Q: The target is a cupin domain-containing protein from Actinomycetes.

Target sequence: MSTQEIAKVAAADIEPNRRRGGELRVVLGPKTAGATTGFLGVLTMAPGDYVSEHYHPYSEEFLYVVRGTLLVRVDSEPVELAAGEGLLVPINARHSVRNTSDEPAEAVFHLCPLAPRPELGHVDTESLPRPDEAQPGVGASR

Starting minibinder: GLSEEEVKEIEKYFKEEVEKRREEVKKEGEPPITESRVKKFLNWVKEVIKVENLSLEEMKEYVKNLVHYL

This is the structural model for those sequences.
């Protein structure tokens, strides 16, 4: 059947994943919506939160800050993002995210294309804060 | 491009790989794979056949890996 089915998914219905730090929710992806080319989610970061360094060997990452500020290091270069600003993280670029402010921050992230298999979607270059937590349960591993 | 028979072979292979994936998901205790997601993935495979200049063998490898997103 070639007819498209429309998927609407609420972030509130997604359990946050904290494996790499922060709170990540993949809202639209292969598991939640049948997405075939990428995924989109929300990153929520309390003051002082840190998302450990990693890179994506197959995907670009589009990051857009909705609220607050975030410090993103891309290949060690610091980039500060405020609400209304976006950052493109190239394929293979190592990056980490920190909320260095006293206020909560929220960002939307989108990765495309999908890696060939979910487990190939990212490579950690730093020890994980919660290594025993499962990968995010939807789409390519973040 | 691929012949009509090769396209049918890829679609058959996709269905076979999905059934293997359903058994894995069941053993892992994960929620069942919905038909809506399977249909979206099959439609996508058909688009990849049209757009990419992949051989039959390359398409089968692509499908084999892709179903792990289900």
């Amino acid at each position: 059947m070639s007819t498209q089915e429309i998927a609407k998914v609420a972030a509130a219905d997604i359990e946050p994943n904290r494996r790499r730090g922060g709170e990540l929710r993949v809202v639209l992806g292969p598991k939640t919506a049948g997405a075939t080319t990428g995924f989109l989610g929300v990153l929520t970061m309390a003051p002082g939160d840190y998302v450990s360094e990693h890179y994506h060997p197959y995907s670009e990452e589009f990051l857009y800050v909705v609220r607050g500020t975030l410090l993103v290091r891309v290949d060690s270069e610091p980039v500060e993002l405020a609400a209304g600003e976006g950052l493109l993280v190239p394929i293979n670029a190592r990056h980490s995210v920190r909320n260095t402010s006293d206020e909560p921050a929220e960002a939307v992230f989108h990765l495309c294309p999908l890696a060939p298999r979910p487990e190939l979607g990212h490579v950690d270059t730093e020890s994980l804060p919660r290594p025993d937590e499962a990968q995010p349960g939807v789409g390519a591993s973040r | 491009g691929l012949s009509e028979e090769e396209v049918k072979e890829i679609e058959k292979y996709f269905k076979e790989e999905v059934e293997k994936r359903r058994e894995e998901v069941k053993k892992e205790g994960e929620p069942p794979i919905t038909e809506s997601r399977v249909k979206k993935f099959l439609n996508w495979v058909k688009e990849v056949i049209k757009v990419e200049n992949l051989s039959l063998e390359e398409m089968k490898e692509y499908v084999k890996n892709l179903v792990h997103y289900l």

A: The structures and binding effects here are all computed predictions, not measurements.

Q: What does K40N+N43Q+L70N do to the binder?

A: In helix 2, K40 hydrogen-bonds to the target backbone at E5 and A33, while N43 grazes target M1 and S2. Terminal L70 brushes target K31. The variant ranks far lower, with no reliable pose. Asparagine may be too short to replace lysine, though that change is not isolated.

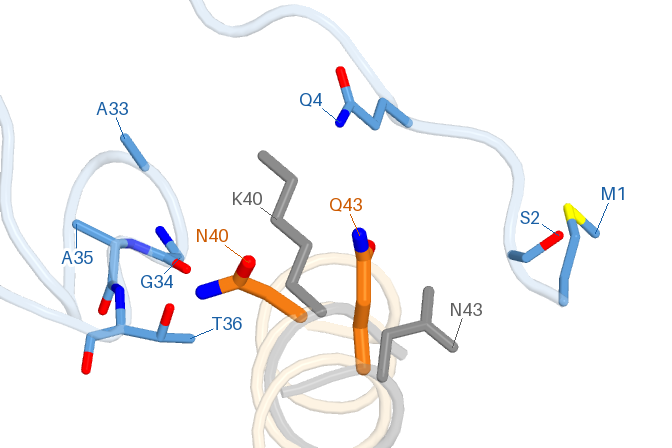
K40N+N43Q is overlaid on the earlier pose near target S2 and A33, with old side chains gray, new ones orange and target residues blue. Only one of the repeated predictions is pictured each time, with dashes for its possible hydrogen bonds; a bond that most other predictions lack is treated as absent in the text.

Q: How about K40V+W44S+H68E?

A: Besides K40, this replaces W44, which lies against target T36 and T37, and H68 in helix 3, which hydrogen-bonds to target R117 and touches P118. The calculation strongly disfavors it and finds no convincing placement. Valine cannot make lysine's side-chain hydrogen bonds, and serine probably leaves the threonines uncovered.

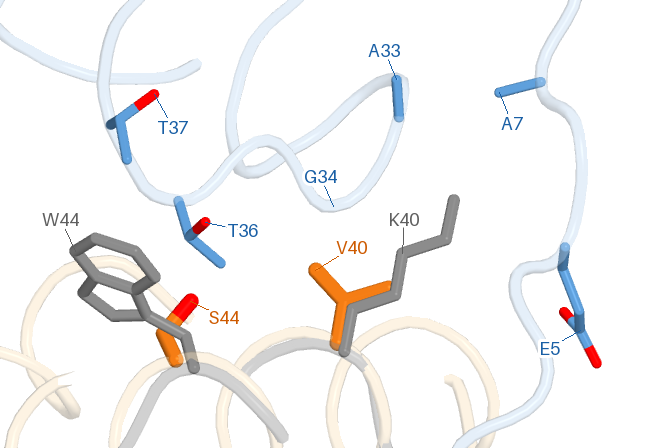
K40V+W44S is overlaid on the earlier pose near target E5, A33, T36 and T37.

Q: And S36R+F41M+K64M?

A: In helix 2, S36 hydrogen-bonds to target E5 and F41 rests on target G34 and T36. K64, in helix 3, skims target R117. The predicted loss is large. R36 forms a salt bridge with target E5, but neither methionine keeps a contact, and binder R37 loses its hold. The ring may matter because glycine exposes backbone suited to a flat partner.

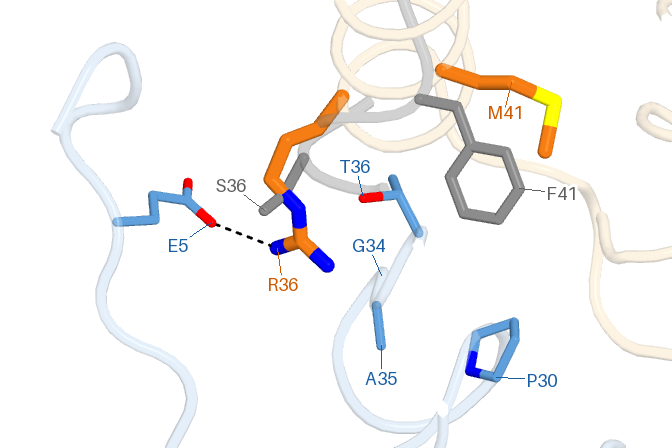
F41M+S36R is shown with target E5, G34 and T36.

Q: What happens with F41R+W44T+K64W?

A: Both rings covering target G34, T36 and T37 are replaced, along with peripheral K64. This ranks far lower. No dependable pose emerges, plausibly because so much packing surface disappears from helix 2.

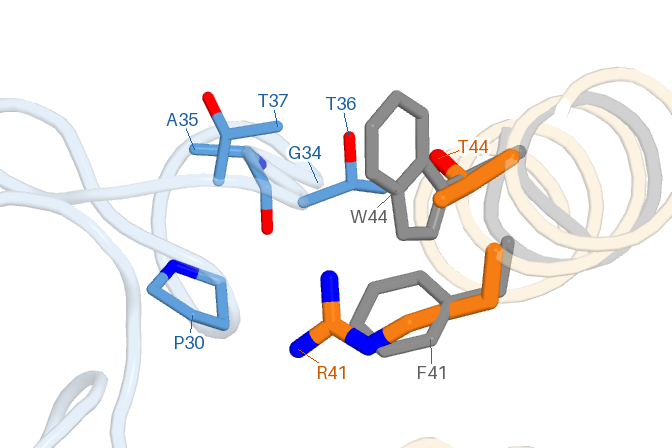
F41R+W44T is overlaid on the earlier pose near target G34, T36 and T37.

Q: What about F41R+N65R+L70F?

A: Alongside F41 and the lightly engaged L70, this changes N65 in helix 3, a hydrogen-bond partner of target R117. It is heavily disfavored, and its placement is uncertain. Arginine may fit poorly at binder position 41, and at 65 it could repel target R117.

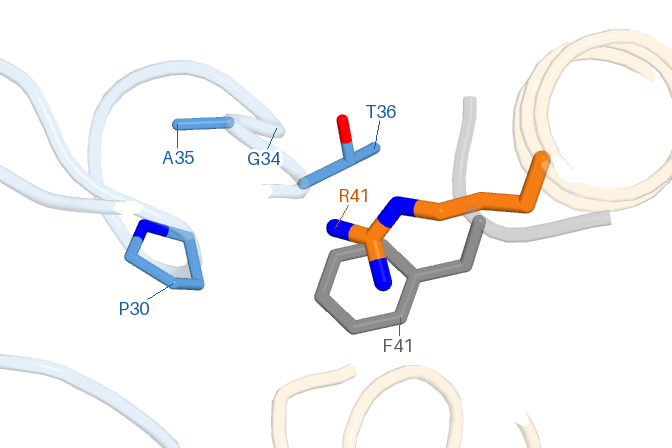
F41R is shown with target P30, G34, A35 and T36.

Q: How does R37P+N43W+H68R fare?

A: R37, in helix 2, hydrogen-bonds to the target's P30 backbone and touches its K31 and G34. Binder N43 is marginal, and H68 meets target R117 and P118. The result is a large predicted loss. P37 touches only target G34 and W43 finds no lasting partner, although R68 gains a salt bridge to target E119. Proline removes a hydrogen bond and may distort the helix.

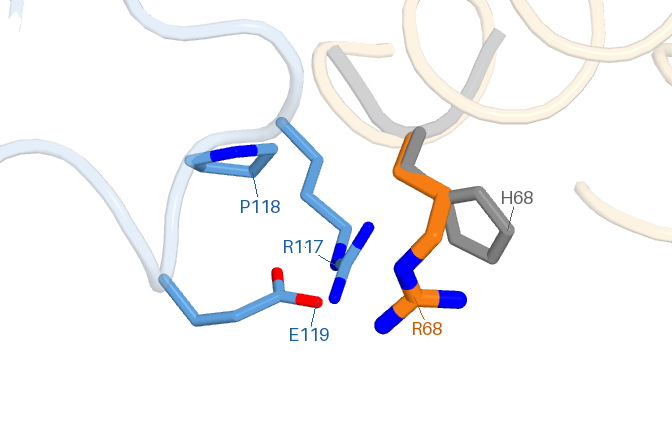
H68R is shown with target R117, P118 and E119.

Q: And F41Y+N43L+W44Q?

A: F41 and W44 cover target G34, T36 and T37, with N43 near the target's N-terminus. The ranking is essentially unchanged, so the start remains the working design. Y41 keeps the ring contacts and hydrogen-bonds to the target's A35 backbone, L43 meets target Q4, and Q44 hydrogen-bonds to target T36. These additions may offset the lost tryptophan surface.

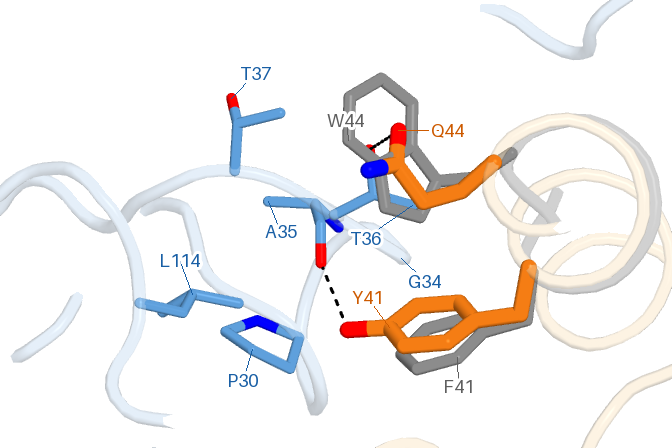
F41Y+W44Q is shown with target G34, A35, T36 and T37.

Q: What does K40G+K64S+Y69F do?

A: K40 bonds to the target backbone, and K64 hardly reaches target R117. Y69, in helix 3, nestles among target P30, L114, A115, R117 and P118, hydrogen-bonding to the backbone of A115 and R117. The variant ranks far lower, without a trustworthy pose. Removing the tyrosine hydroxyl and lysine amine probably loosens both helices' grip.

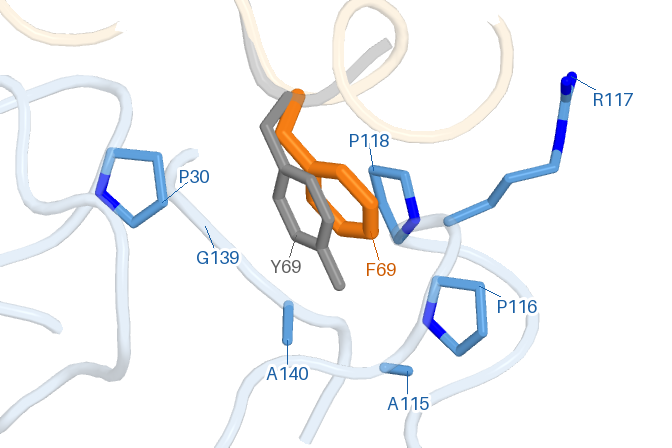
Y69F is overlaid on the earlier pose near target P30, A115, R117 and P118.

Q: What about K39E+W44R+H68L?

A: K39, in helix 2, just grazes target M1. W44 covers target T36 and T37, and H68 contacts target R117 and P118. The calculation favors this variant, which becomes the working design. E39 hydrogen-bonds to target S2, R44 still covers both threonines, and L68 keeps histidine's packing partners without its hydrogen bond. The added N-terminal contact may help, as may leucine against proline, but the credit cannot be divided.

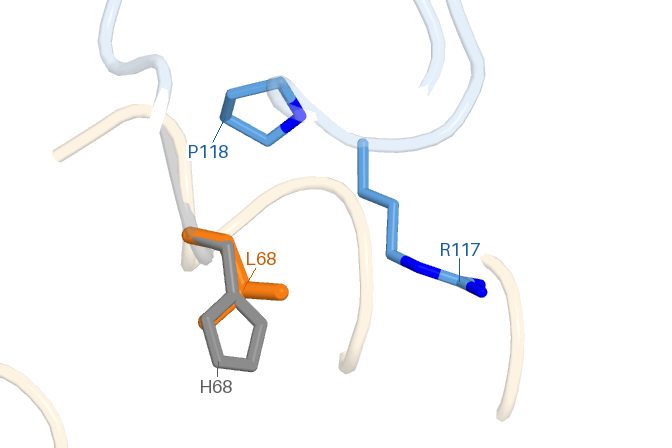
H68L is shown with target R117 and P118.

Q: From there, what does R21V+E39S+L70Q do?

A: R21, in helix 1, sits near the likewise positive target K31, which L70 also borders. E39 bonds to target S2. A large predicted loss follows, with no credible pose. Any relief of repulsion seems outweighed, perhaps by serine's shorter reach.

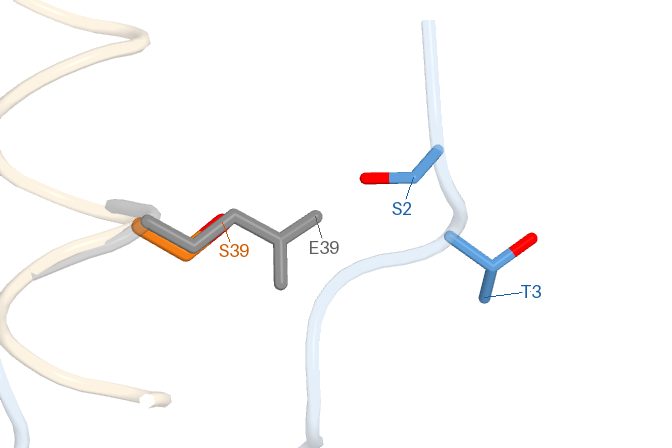
E39S is overlaid on the earlier pose near target S2 and T3.

Q: And S36N+R44Y+Y69L?

A: S36 bonds to target E5, R44 covers target T36 and T37, and Y69 fills the niche beside target A115. This ranks far below the working design and cannot be placed reliably. Leucine lacks tyrosine's ring and hydroxyl, a plausible cause, though the other substitutions may contribute.

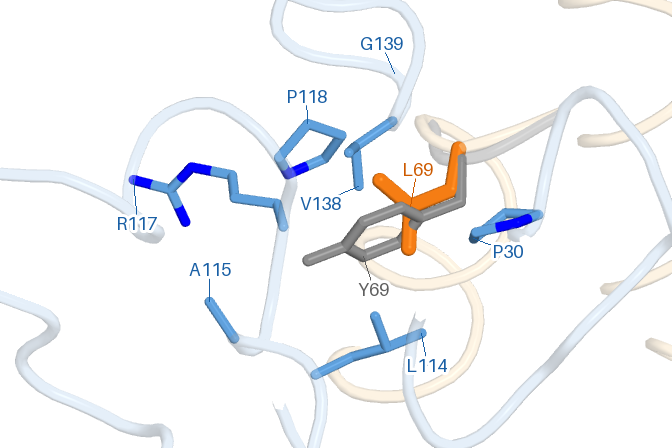
Y69L is overlaid on the earlier pose near target P30, L114, A115 and V138.

Q: How does P32E+E39K+K40R compare?

A: The binder's loop residue P32 has no stable target partner. E39 bonds to target S2, and K40 to the target backbone at E5 and A33. The variant is disfavored. E32 stays unengaged, K39 only brushes target S2 and T3, and R40 hydrogen-bonds to target Q4 instead. Arginine's matching charge apparently does not reproduce lysine's fit.

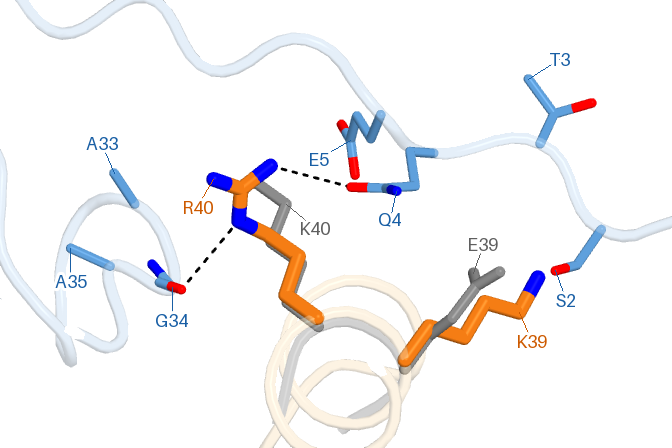
K40R+E39K is shown with target S2, Q4, E5 and A33.

Q: What happens with F41L+R44H+L68V?

A: F41 and R44 lie over the target loop around T36, and L68 against target R117 and P118. The calculation strongly disfavors it, leaving the pose unresolved. All three replacements are smaller and may fall short of the surface.

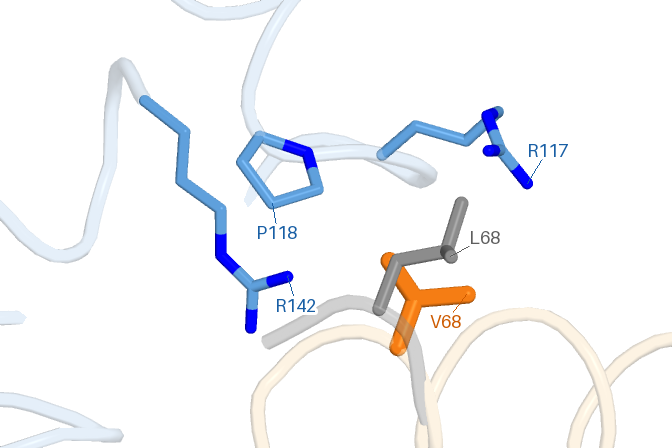
L68V is shown with target R117, P118 and R142.

Q: And F41L+R44L+L66R?

A: The same pair over target T36 changes, along with L66 in helix 3, which skims target T36 and P116. It ranks far lower. L44 touches target T36 and R66 bonds to that residue's backbone, but L41 disengages and binder E39 loses its bond to target S2. This again suggests that position 41 needs a ring.

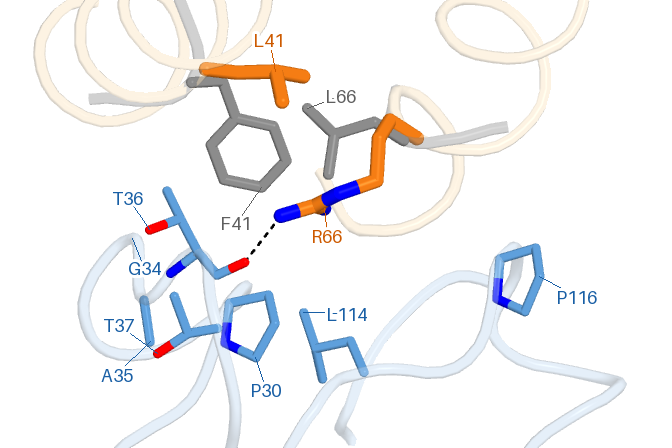
L66R+F41L is shown with target G34, T36 and P116.

Q: What about K40Y+F41Y+Y69M?

A: K40 and Y69 both bond to the target backbone, and F41 rests on target G34 and T36. The predicted loss is large. The binder shifts to another pose, with Y40 grazing target I91, Y41 unengaged, and M69 against target T37, C112 and P113. Since F41Y is tolerated in an earlier combination, losing K40 or Y69 is the likelier cause.

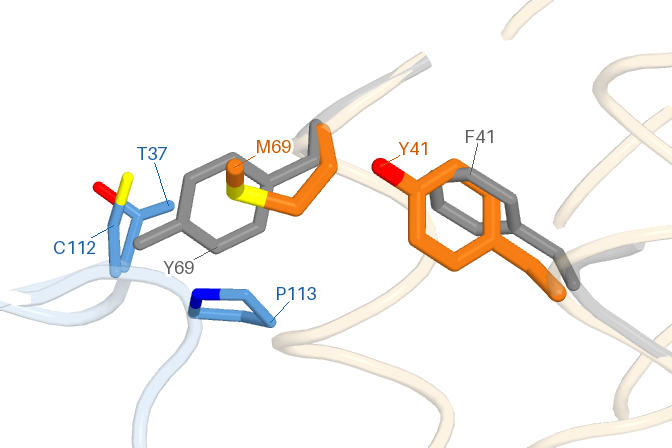
Y69M+F41Y is shown near target T37, C112 and P113, with the old binder overlaid on the new pose.

Q: How does F41Y+N65D+L68E fare?

A: F41 meets target G34 and T36, while N65 and L68 both lean on target R117. The variant ranks lower. Y41 bonds to the target's A35 backbone, D65 forms a salt bridge with target R117, and E68 retains leucine's partners, so the contacts do not explain the loss. Partly burying new charges may be costly.

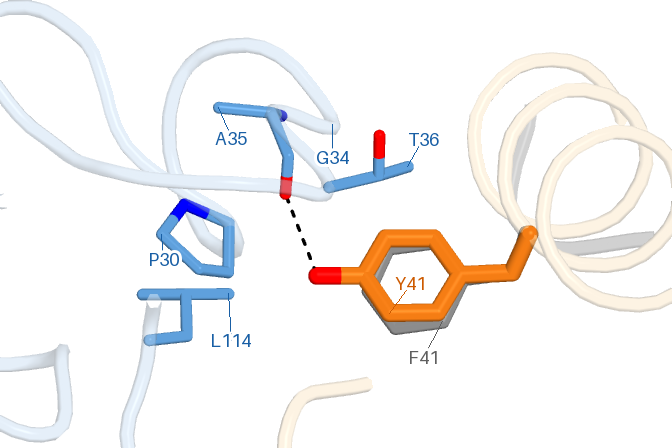
F41Y is shown with target G34, A35 and T36.

Q: And R37H+E47Y+L66F?

A: R37 bonds to the target's P30 backbone and lies against its K31 and G34. E47, in helix 2, has no regular target partner, and L66 only skims target T36 and P116. This is a predicted gain and becomes the working design. H37 fits against target A33 and G34, bonding to the latter's backbone, F66 settles on target T36, and Y47 remains unengaged. Binder E39 also gains a bond to target T3. Closer packing and less positive charge near target K31 may both help.

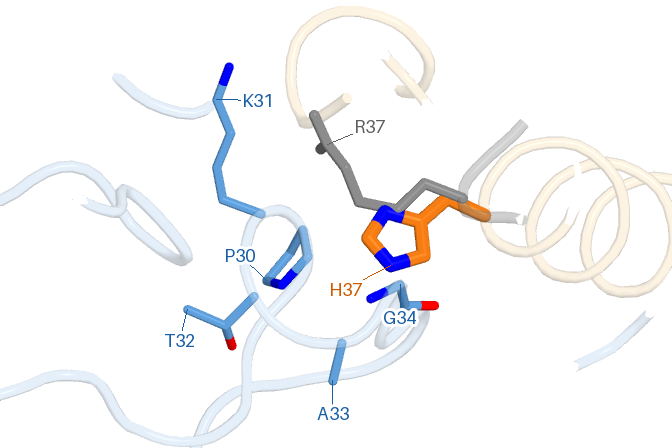
R37H is shown with target P30, K31, A33 and G34.

Q: Which design ranks highest overall?

A: This one, carrying R37H+K39E+W44R+E47Y+L66F+H68L. It ranks far above the start, with a confidently predicted interface.

Final sequence: GLSEEEVKEIEKYFKEEVEKRREEVKKEGEPPITESHVEKFLNRVKYVIKVENLSLEEMKEYVKNFVLYL

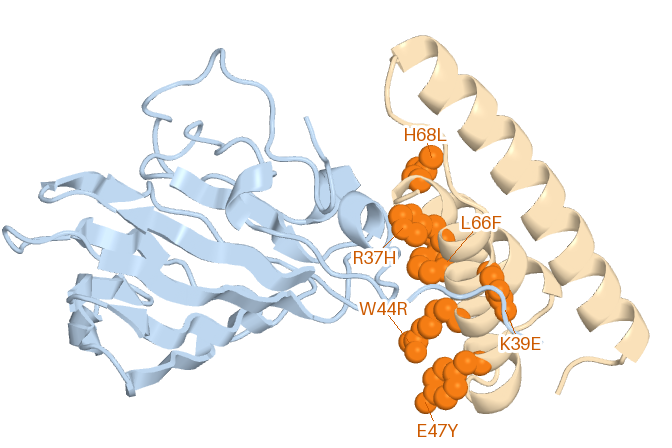
The whole final complex shows the target in pale blue and the binder in pale orange, with side chains that differ from the start as orange spheres.

Q: What does this target want from a binder?

A: The predictions favor side chains that pack against its loops and hydrogen-bond to exposed backbone. On binder helix 2, that means lysine at 40 reaching target E5 and A33, an aromatic ring at 41 over target G34 and T36, glutamate at 39 for the target's N-terminus, and histidine at 37 beside target G34. Position 44 accepts tryptophan, arginine or glutamine against target T36. On helix 3, they favor tyrosine at 69 bonding to the target's A115 backbone, leucine at 68 against target R117 and P118, and phenylalanine at 66.

They disfavor variants that replace binder K40 or Y69, remove the ring at 41, or put proline at 37 or a charge at 68, even when a new salt bridge forms. Because every variant combines substitutions, these preferences for individual positions remain inferences.